# Fitting a minibinder to prostaglandin E synthase 3 like

The target is prostaglandin E synthase 3 like, from jawed vertebrates (Gnathostomata); the sequence used may represent a single domain. Its site spans β-strands and nearby loops, mixing aromatic and charged side chains.

Target sequence: MARQHARTLWYDRPKYVFMEFCVEDSTDVHVLIEDHRIVFSCKNADGVELYNEIEFYAKVNSKDSQDKRSGRSITCFVRKWKEKVAWPRLTKEDIKAFELVPSAF

Starting 65-residue minibinder: MKTREEIIKMFAPFPFYPPFEDWLEKNNGGSMQAFDKWAKENPEEYKKLKDESMERAVEEELAKQ

A model of the two together, with the target as the first chain:
């Protein structure tokens, strides 16, 4: 199961965490936002499967979260469960036992 | 310490979210689909929102420093 990760950008806001999965010309795009994690999968232009599973730093309101395919990426607006609590990182763990979750900002 | 130019580059890959965040605040919620429809129907208001939201976003990041 050697799945590649899509480059992921994120930005912390008082009510939302904004995310971008940076994949051009993607197909088979699937985004699942749950209260404690997001699962992203797609195929890139070369047919390579990309897969990200990210456990969030804190609980989100998955029912009030949205995603949209726009241009060169998939944009997610993840609604925080508890507003105005700054996230020091996107993920629950700072370093996962098996891999680091990429971020940019 | 980030410069104004560096902060503007932070938002270059995210042209959608500053105006959508501000629109959500003004409308007390809504969907991306509703926002897209509104933007198409109100192009001059949308342009103003884009400009104002980007300026707001940049100023907020500068103020954090």
């Amino acid at each position: 199961m050697a799945r590649q990760h899509a480059r992921t950008l994120w930005y912390d806001r008082p009510k939302y965490v904004f995310m971008e999965f940076c994949v051009e010309d993607s197909t088979d795009v699937h985004v699942l936002i749950e209260d404690h994690r997001i699962v992203f999968s797609c195929k890139n232009a070369d047919g390579v499967e990309l897969y990200n599973e990210i456990e969030f730093y804190a609980k989100v309101n998955s029912k009030d979260s949205q995603d949209k395919r726009s241009g060169r990426s998939i944009t997610c607006f993840v609604r925080k469960w508890k507003e105005k609590v700054a996230w020091p990182r996107l993920t629950k763990e700072d370093i996962k036992a098996f891999e680091l979750v990429p971020s940019a900002f | 310490m980030k410069t104004r130019e560096e902060i503007i580059k932070m938002f270059a890959p995210f042209p959608f979210y500053p105006p959508f965040e501000d629109w959500l605040e003004k409308n007390n919620g809504g969907s991306m689909q509703a926002f897209d429809k509104w933007a198409k129907e109100n192009p001059e208001e949308y342009k103003k929102l884009k400009d104002e939201s980007m300026e707001r976003a940049v100023e907020e990041e500068l103020a954090k420093q």

All structures and binding effects here come from computation, not experiment. Each variant is built on and compared with the current lead, the best design so far, and its changes carry forward only where stated.

## Helix 2 and the surrounding charges

Predicted affinity class for p.Leu24Val: severely compromised. Binder Leu24, in helix 2, rests against target Tyr16, whereas the valine variant has no reliable pose. The shorter, β-branched side chain may lack reach and suit the helix less well.

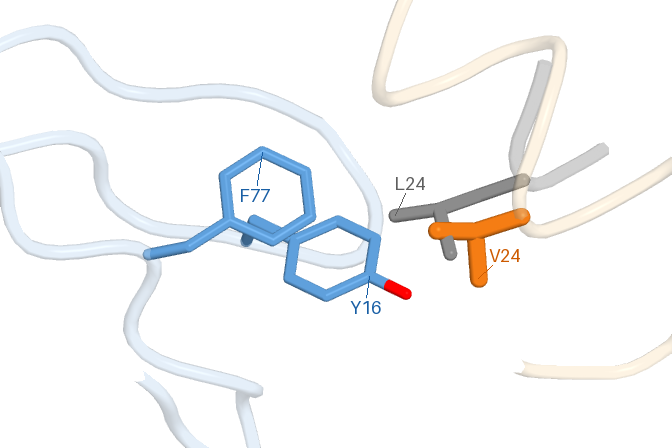
Binder p.Leu24Val near target Tyr16 and Phe77, with the old side chain gray, the new one orange and target residues blue. The close-ups each come from a single predicted structure, whose polar contacts are dashed; the discussion ignores those that don't recur across predictions.

For the p.Phe20Arg + p.Lys64His variant, modelled binding deteriorates sharply. Binder Phe20 in helix 2 originally meets target Phe77, while binder Lys64 in helix 4 lies near the like-charged target Arg13. No convincing pose remains. Placing a charge against an aromatic surface is a plausible cause, though neither change is isolated.

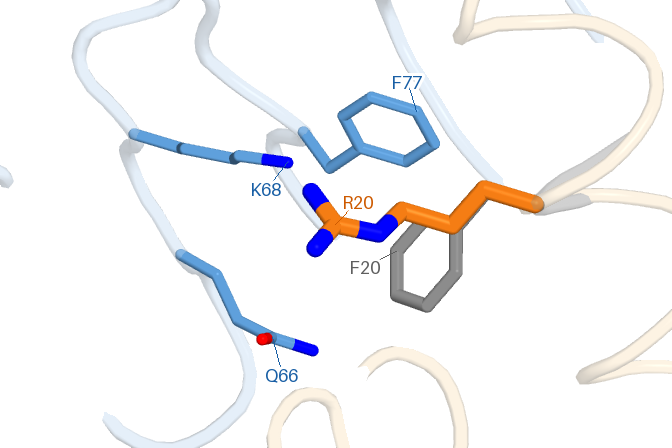
Binder p.Phe20Arg, overlaid on the earlier pose, near target Gln66, Lys68 and Phe77.

With p.Tyr17Phe + p.Asp36Glu, the binder is expected to bind less avidly. Without its hydroxyl, binder residue 17 in helix 2 keeps target Phe18 but trades target Tyr11 for Phe77. In helix 3, binder Glu36 preserves the salt bridge to target Lys68. These contacts do not explain the decline.

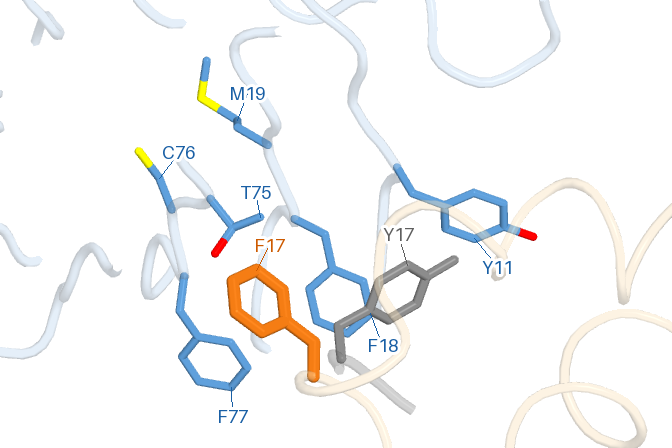
Binder p.Tyr17Phe among target Tyr11, Phe18 and Phe77.

With p.Glu25Trp + p.Glu60Lys, the computed hold on the target loosens greatly. Binder Glu25 (helix 2) and Glu60 (helix 4) originally pair with target Lys15 and Arg13, respectively. The variant cannot be placed with confidence, suggesting that this basic loop prefers acidic partners.

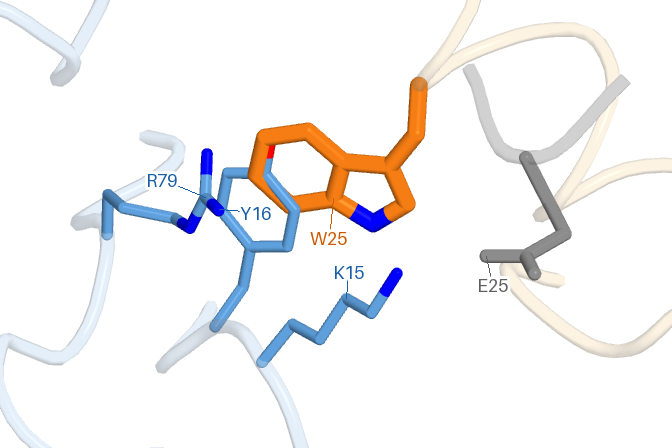
Binder p.Glu25Trp, overlaid on the earlier pose, near target Lys15, Tyr16 and Arg79.

## Where helices 1 and 2 meet the strands

Bottom line on p.Pro13Arg + p.Pro18Leu: improved predicted binding. Binder Pro13 in helix 1 only grazes target Leu9 and Glu20; arginine lies against the former and forms a salt bridge with the latter, despite nearby target Arg7. In helix 2, binder Leu18 reaches target Arg13 and Phe18, where proline has no stable contact. The pose shifts, and either change could contribute. Both enter the current lead.

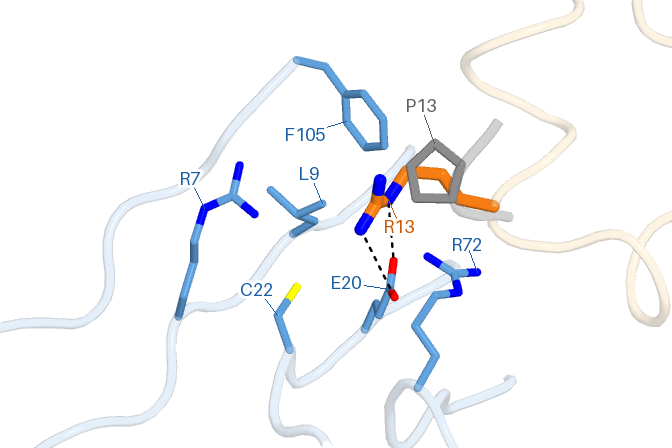
Binder p.Pro13Arg near target Arg7, Leu9 and Glu20.

Flag on p.Phe14Leu + p.Leu24Val: large predicted affinity loss. Binder Phe14, in the loop between these helices, covers target Phe18, Met19, Glu20 and Thr75; leucine reaches only target Tyr11 and Phe18. Binder residue 24 loses target Phe77 and merely brushes target Tyr16. Both smaller side chains probably cover the strands less well.

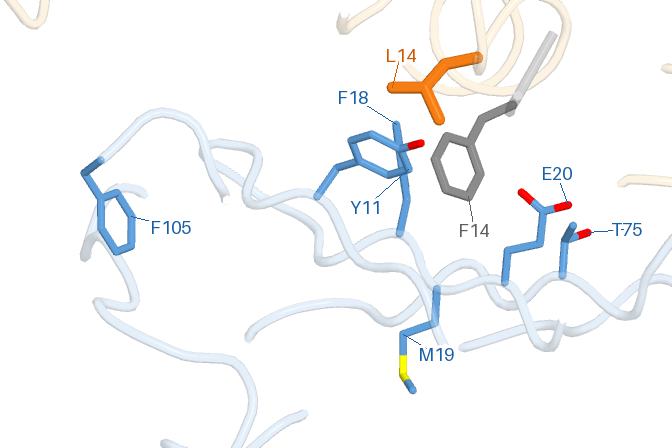
Binder p.Phe14Leu near target Tyr11, Phe18, Met19 and Glu20.

Predicted affinity class for p.Tyr17Asn: essentially unaltered. Binder Tyr17 spans target Phe18, Lys68 and Thr75 through Phe77, with hydrogen bonds to the target backbone. Asparagine retains target Phe18 and hydrogen-bonds to target Tyr11 and Glu20, perhaps offsetting the lost ring. The current lead keeps tyrosine.

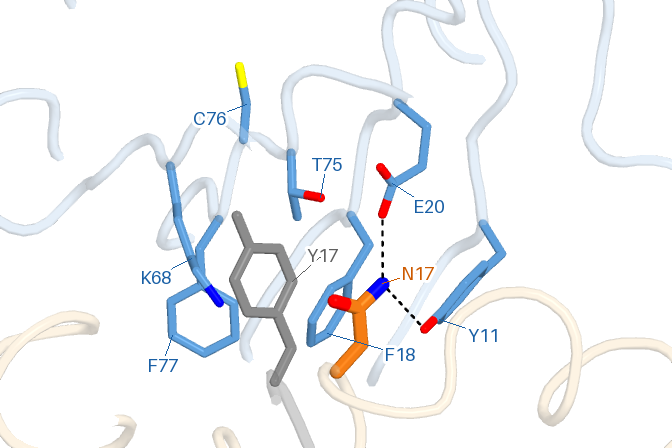
Binder p.Tyr17Asn among target Tyr11, Phe18, Glu20 and Thr75.

For the p.Phe11Val variant, modelled binding improves greatly. Binder Phe11 in helix 1 presses against target Tyr11 and Arg13, while valine only skims target Tyr11 and Phe105. Removing bulk may let neighbours settle: binder Phe14 gains target Tyr11, and binder Glu21 gains target Arg13. This becomes the current lead.

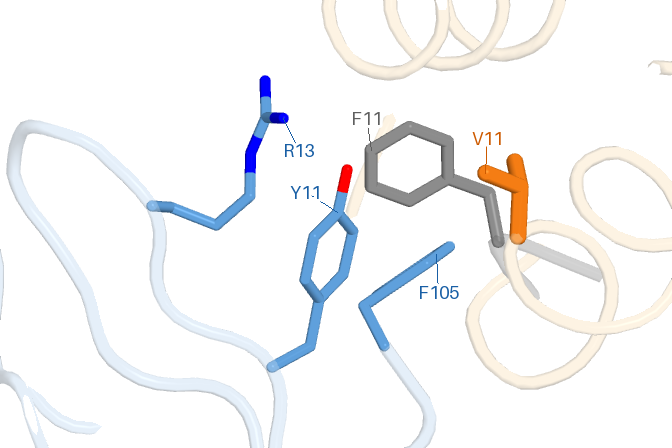
Binder p.Phe11Val beside target Tyr11, Arg13 and Phe105.

With p.Leu18Met + p.Glu25Ala, the binder is expected to bind far less avidly. Binder Met18 keeps leucine's partners and adds target Tyr11, but binder Ala25 forfeits the salt bridge to target Lys15. The missing charge is a likely contributor, although methionine may share responsibility.

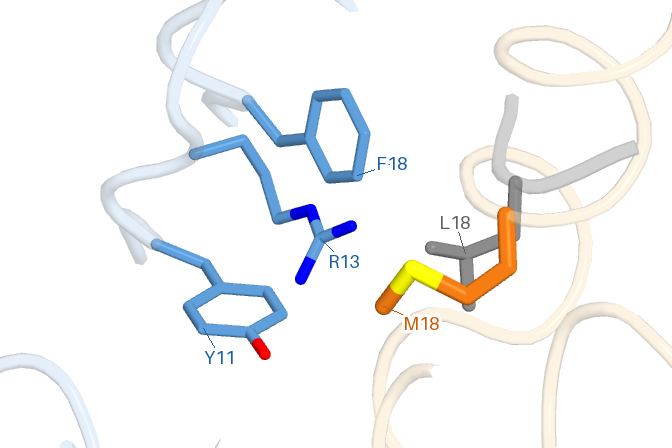
Binder p.Leu18Met near target Tyr11, Arg13 and Phe18.

With p.Tyr17Asn + p.Gln33Glu, the computed hold on the target tightens. Binder Asn17 gives up target Thr75 but retains target Phe18, Phe77 and a hydrogen bond to the target Cys76 backbone. Binder Phe14 gains target Leu9 and Trp10. Binder residue 33, in helix 3, makes no lasting contact before or after, though added negative charge may suit the basic site. Asparagine alone is neutral in the earlier background, so credit remains unresolved. Both changes join the current lead.

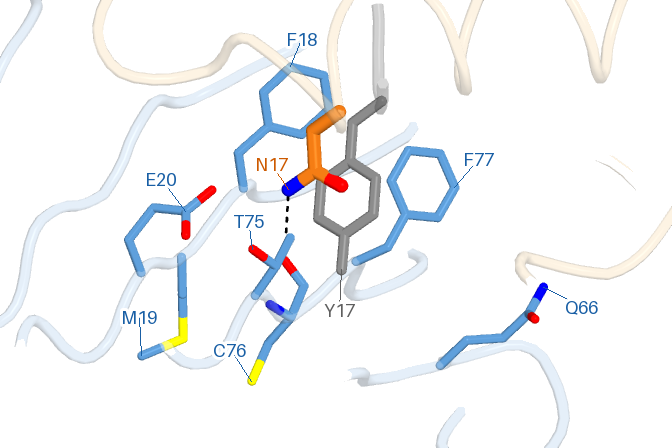
Binder p.Tyr17Asn beside target Phe18, Thr75, Cys76 and Phe77.

## The aromatic surface and its rim

Bottom line on p.Val11Leu + p.Leu24Glu: much poorer predicted binding. Binder Leu11 keeps target Tyr11 and adds target Phe105. Binder Glu24 exchanges packing against target Phe77 for a hydrogen bond to target Tyr16 and a salt bridge to target Arg79. These polar contacts may not repay the lost hydrophobic cover, but the changes are not tested separately.

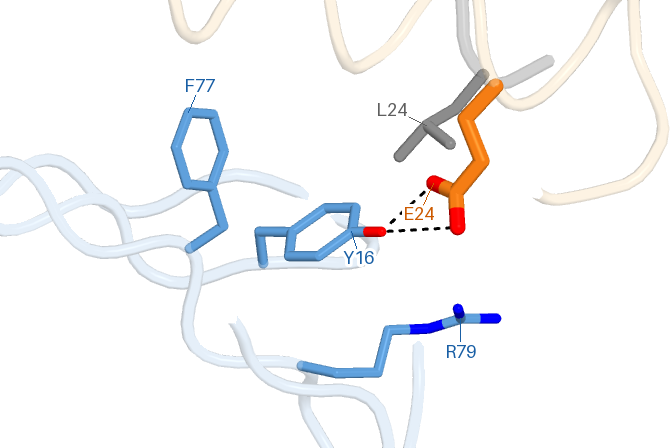
Binder p.Leu24Glu near target Tyr16, Phe77 and Arg79.

Flag on p.Arg13Leu + p.Phe20Ala: large predicted affinity loss. Binder Leu13 still contacts target Leu9 and removes a like charge near target Arg7, but binder Ala20 scarcely reaches target Phe77. Losing the aromatic ring seems the likelier cost.

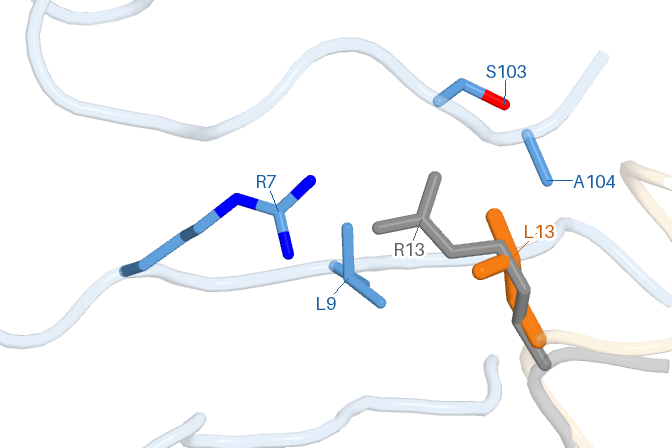
Binder p.Arg13Leu near target Arg7 and Leu9.

Predicted affinity class for p.Met32Ala + p.Arg56Lys: severely compromised. Binder Met32 in helix 3 lies along target Gln66, Asp67 and Lys68. Alanine keeps the backbone hydrogen bond to target Gln66 but packs only against target Lys68. In helix 4, binder Arg56 sits near target Arg13, whereas lysine has no consistent partner. Reduced packing along the strand may explain the loss.

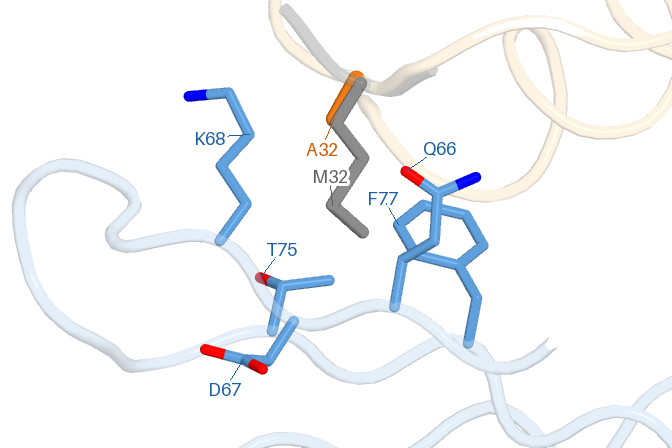
Binder p.Met32Ala beside target Gln66, Asp67 and Lys68.

For the p.Phe14Tyr + p.Met32Phe variant, modelled binding deteriorates sharply. Binder Tyr14 hydrogen-bonds to target Ser103 but abandons target Leu9, Trp10 and Glu20. Binder Phe32, like alanine, keeps its backbone bond and packs only against target Lys68. The hydroxyl may redirect the loop's ring, and rigid phenylalanine may follow the strand less well than methionine.

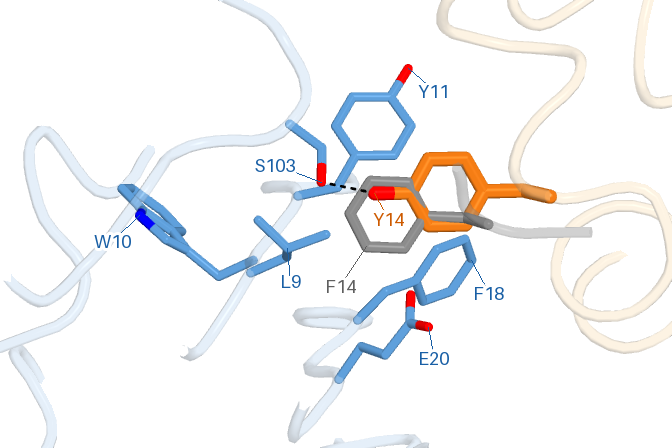
Binder p.Phe14Tyr among target Leu9, Trp10, Tyr11 and Ser103.

With p.Arg13Lys, the binder is expected to bind much as before. Both side chains touch target Leu9 and sit near target Arg7, suggesting that either long aliphatic stem serves. The current lead keeps arginine.

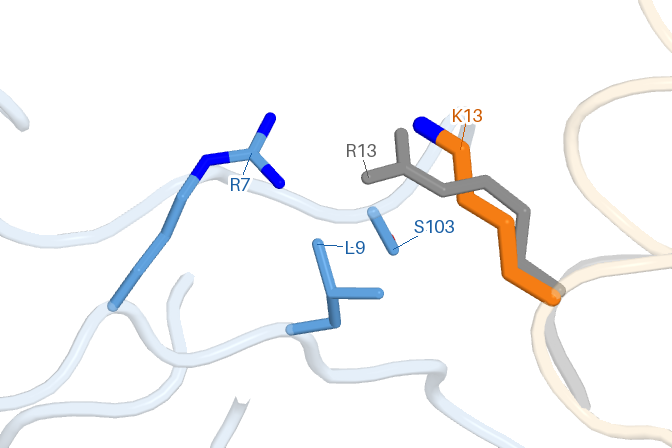
Binder p.Arg13Lys near target Arg7, Leu9 and Ser103.

With p.Phe20Gln + p.Glu61Met, the computed hold on the target loosens greatly. Binder Gln20 still meets target Phe77 and adds a hydrogen bond to target Gln66, but offers no aromatic face. In helix 4, binder Met61 stays against target Tyr11 while losing glutamate's hydrogen bond to it and the contact with target Phe105. Either change could be costly.

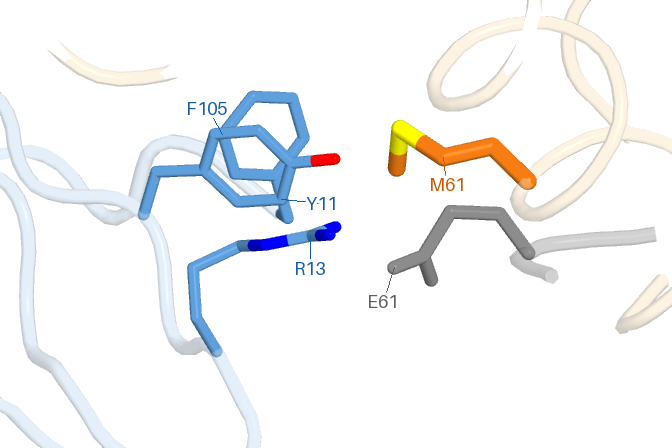
Binder p.Glu61Met near target Tyr11, Arg13 and Phe105.

Bottom line on p.Val11Ile: predicted binding essentially unaffected. Isoleucine retains target Tyr11 and adds target Phe105 without evident benefit, so the position seems to tolerate a slightly larger β-branched residue. Valine stays.

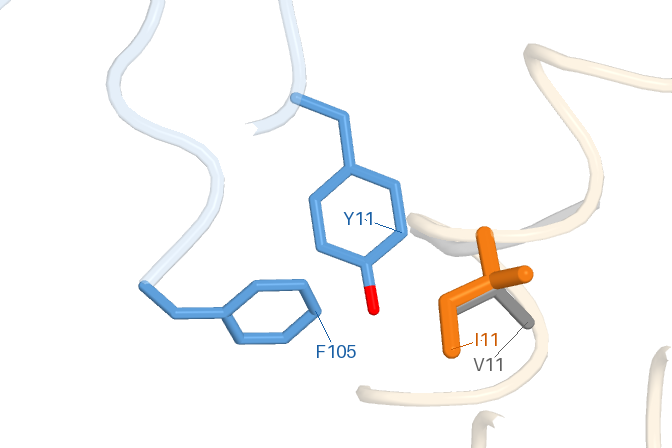
Binder p.Val11Ile beside target Tyr11 and Phe105.

## What the target wants at its interface

The best design carries p.Phe11Val + p.Pro13Arg + p.Tyr17Asn + p.Pro18Leu + p.Gln33Glu. It has a confidently modelled interface and is predicted to bind far better than the starting design.

Final sequence: MKTREEIIKMVARFPFNLPFEDWLEKNNGGSMEAFDKWAKENPEEYKKLKDESMERAVEEELAKQ

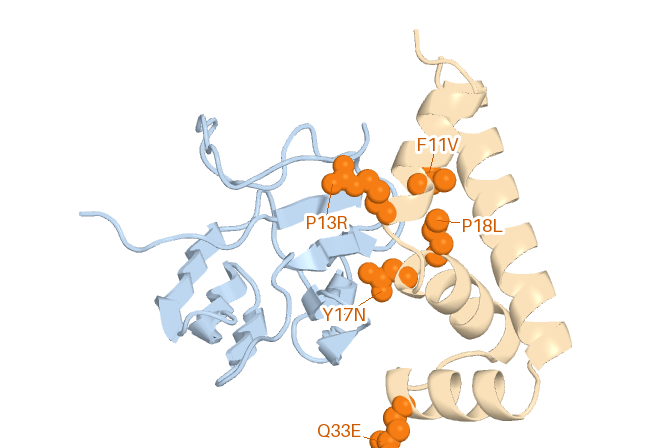
The whole final complex, with the target pale blue, the binder pale orange and side chains that differ from the start as orange spheres.

The predictions favor hydrophobic cover across the strands: binder Phe14 over target Leu9 through Tyr11, binder Leu18 on target Phe18, binder Phe20 and Leu24 on target Phe77, and flexible binder Met32 along target Gln66 through Lys68. Binder position 11 does best with compact valine or isoleucine, position 13 accepts arginine or lysine, and position 17 suits a hydrogen-bonding side chain such as asparagine or tyrosine.

Around the rim they favor acids, with binder Glu25, Asp36 and Glu60 facing target Lys15, Lys68 and Arg13, respectively, and binder Glu61 hydrogen-bonding to target Tyr11.

The clearest things to avoid in the binder, each tested alone, are phenylalanine at 11 and valine at 24. Paired changes also argue, less directly, against removing rim acids, replacing Met32, or making positions 14, 20 and 24 smaller or more polar, even when a new hydrogen bond appears.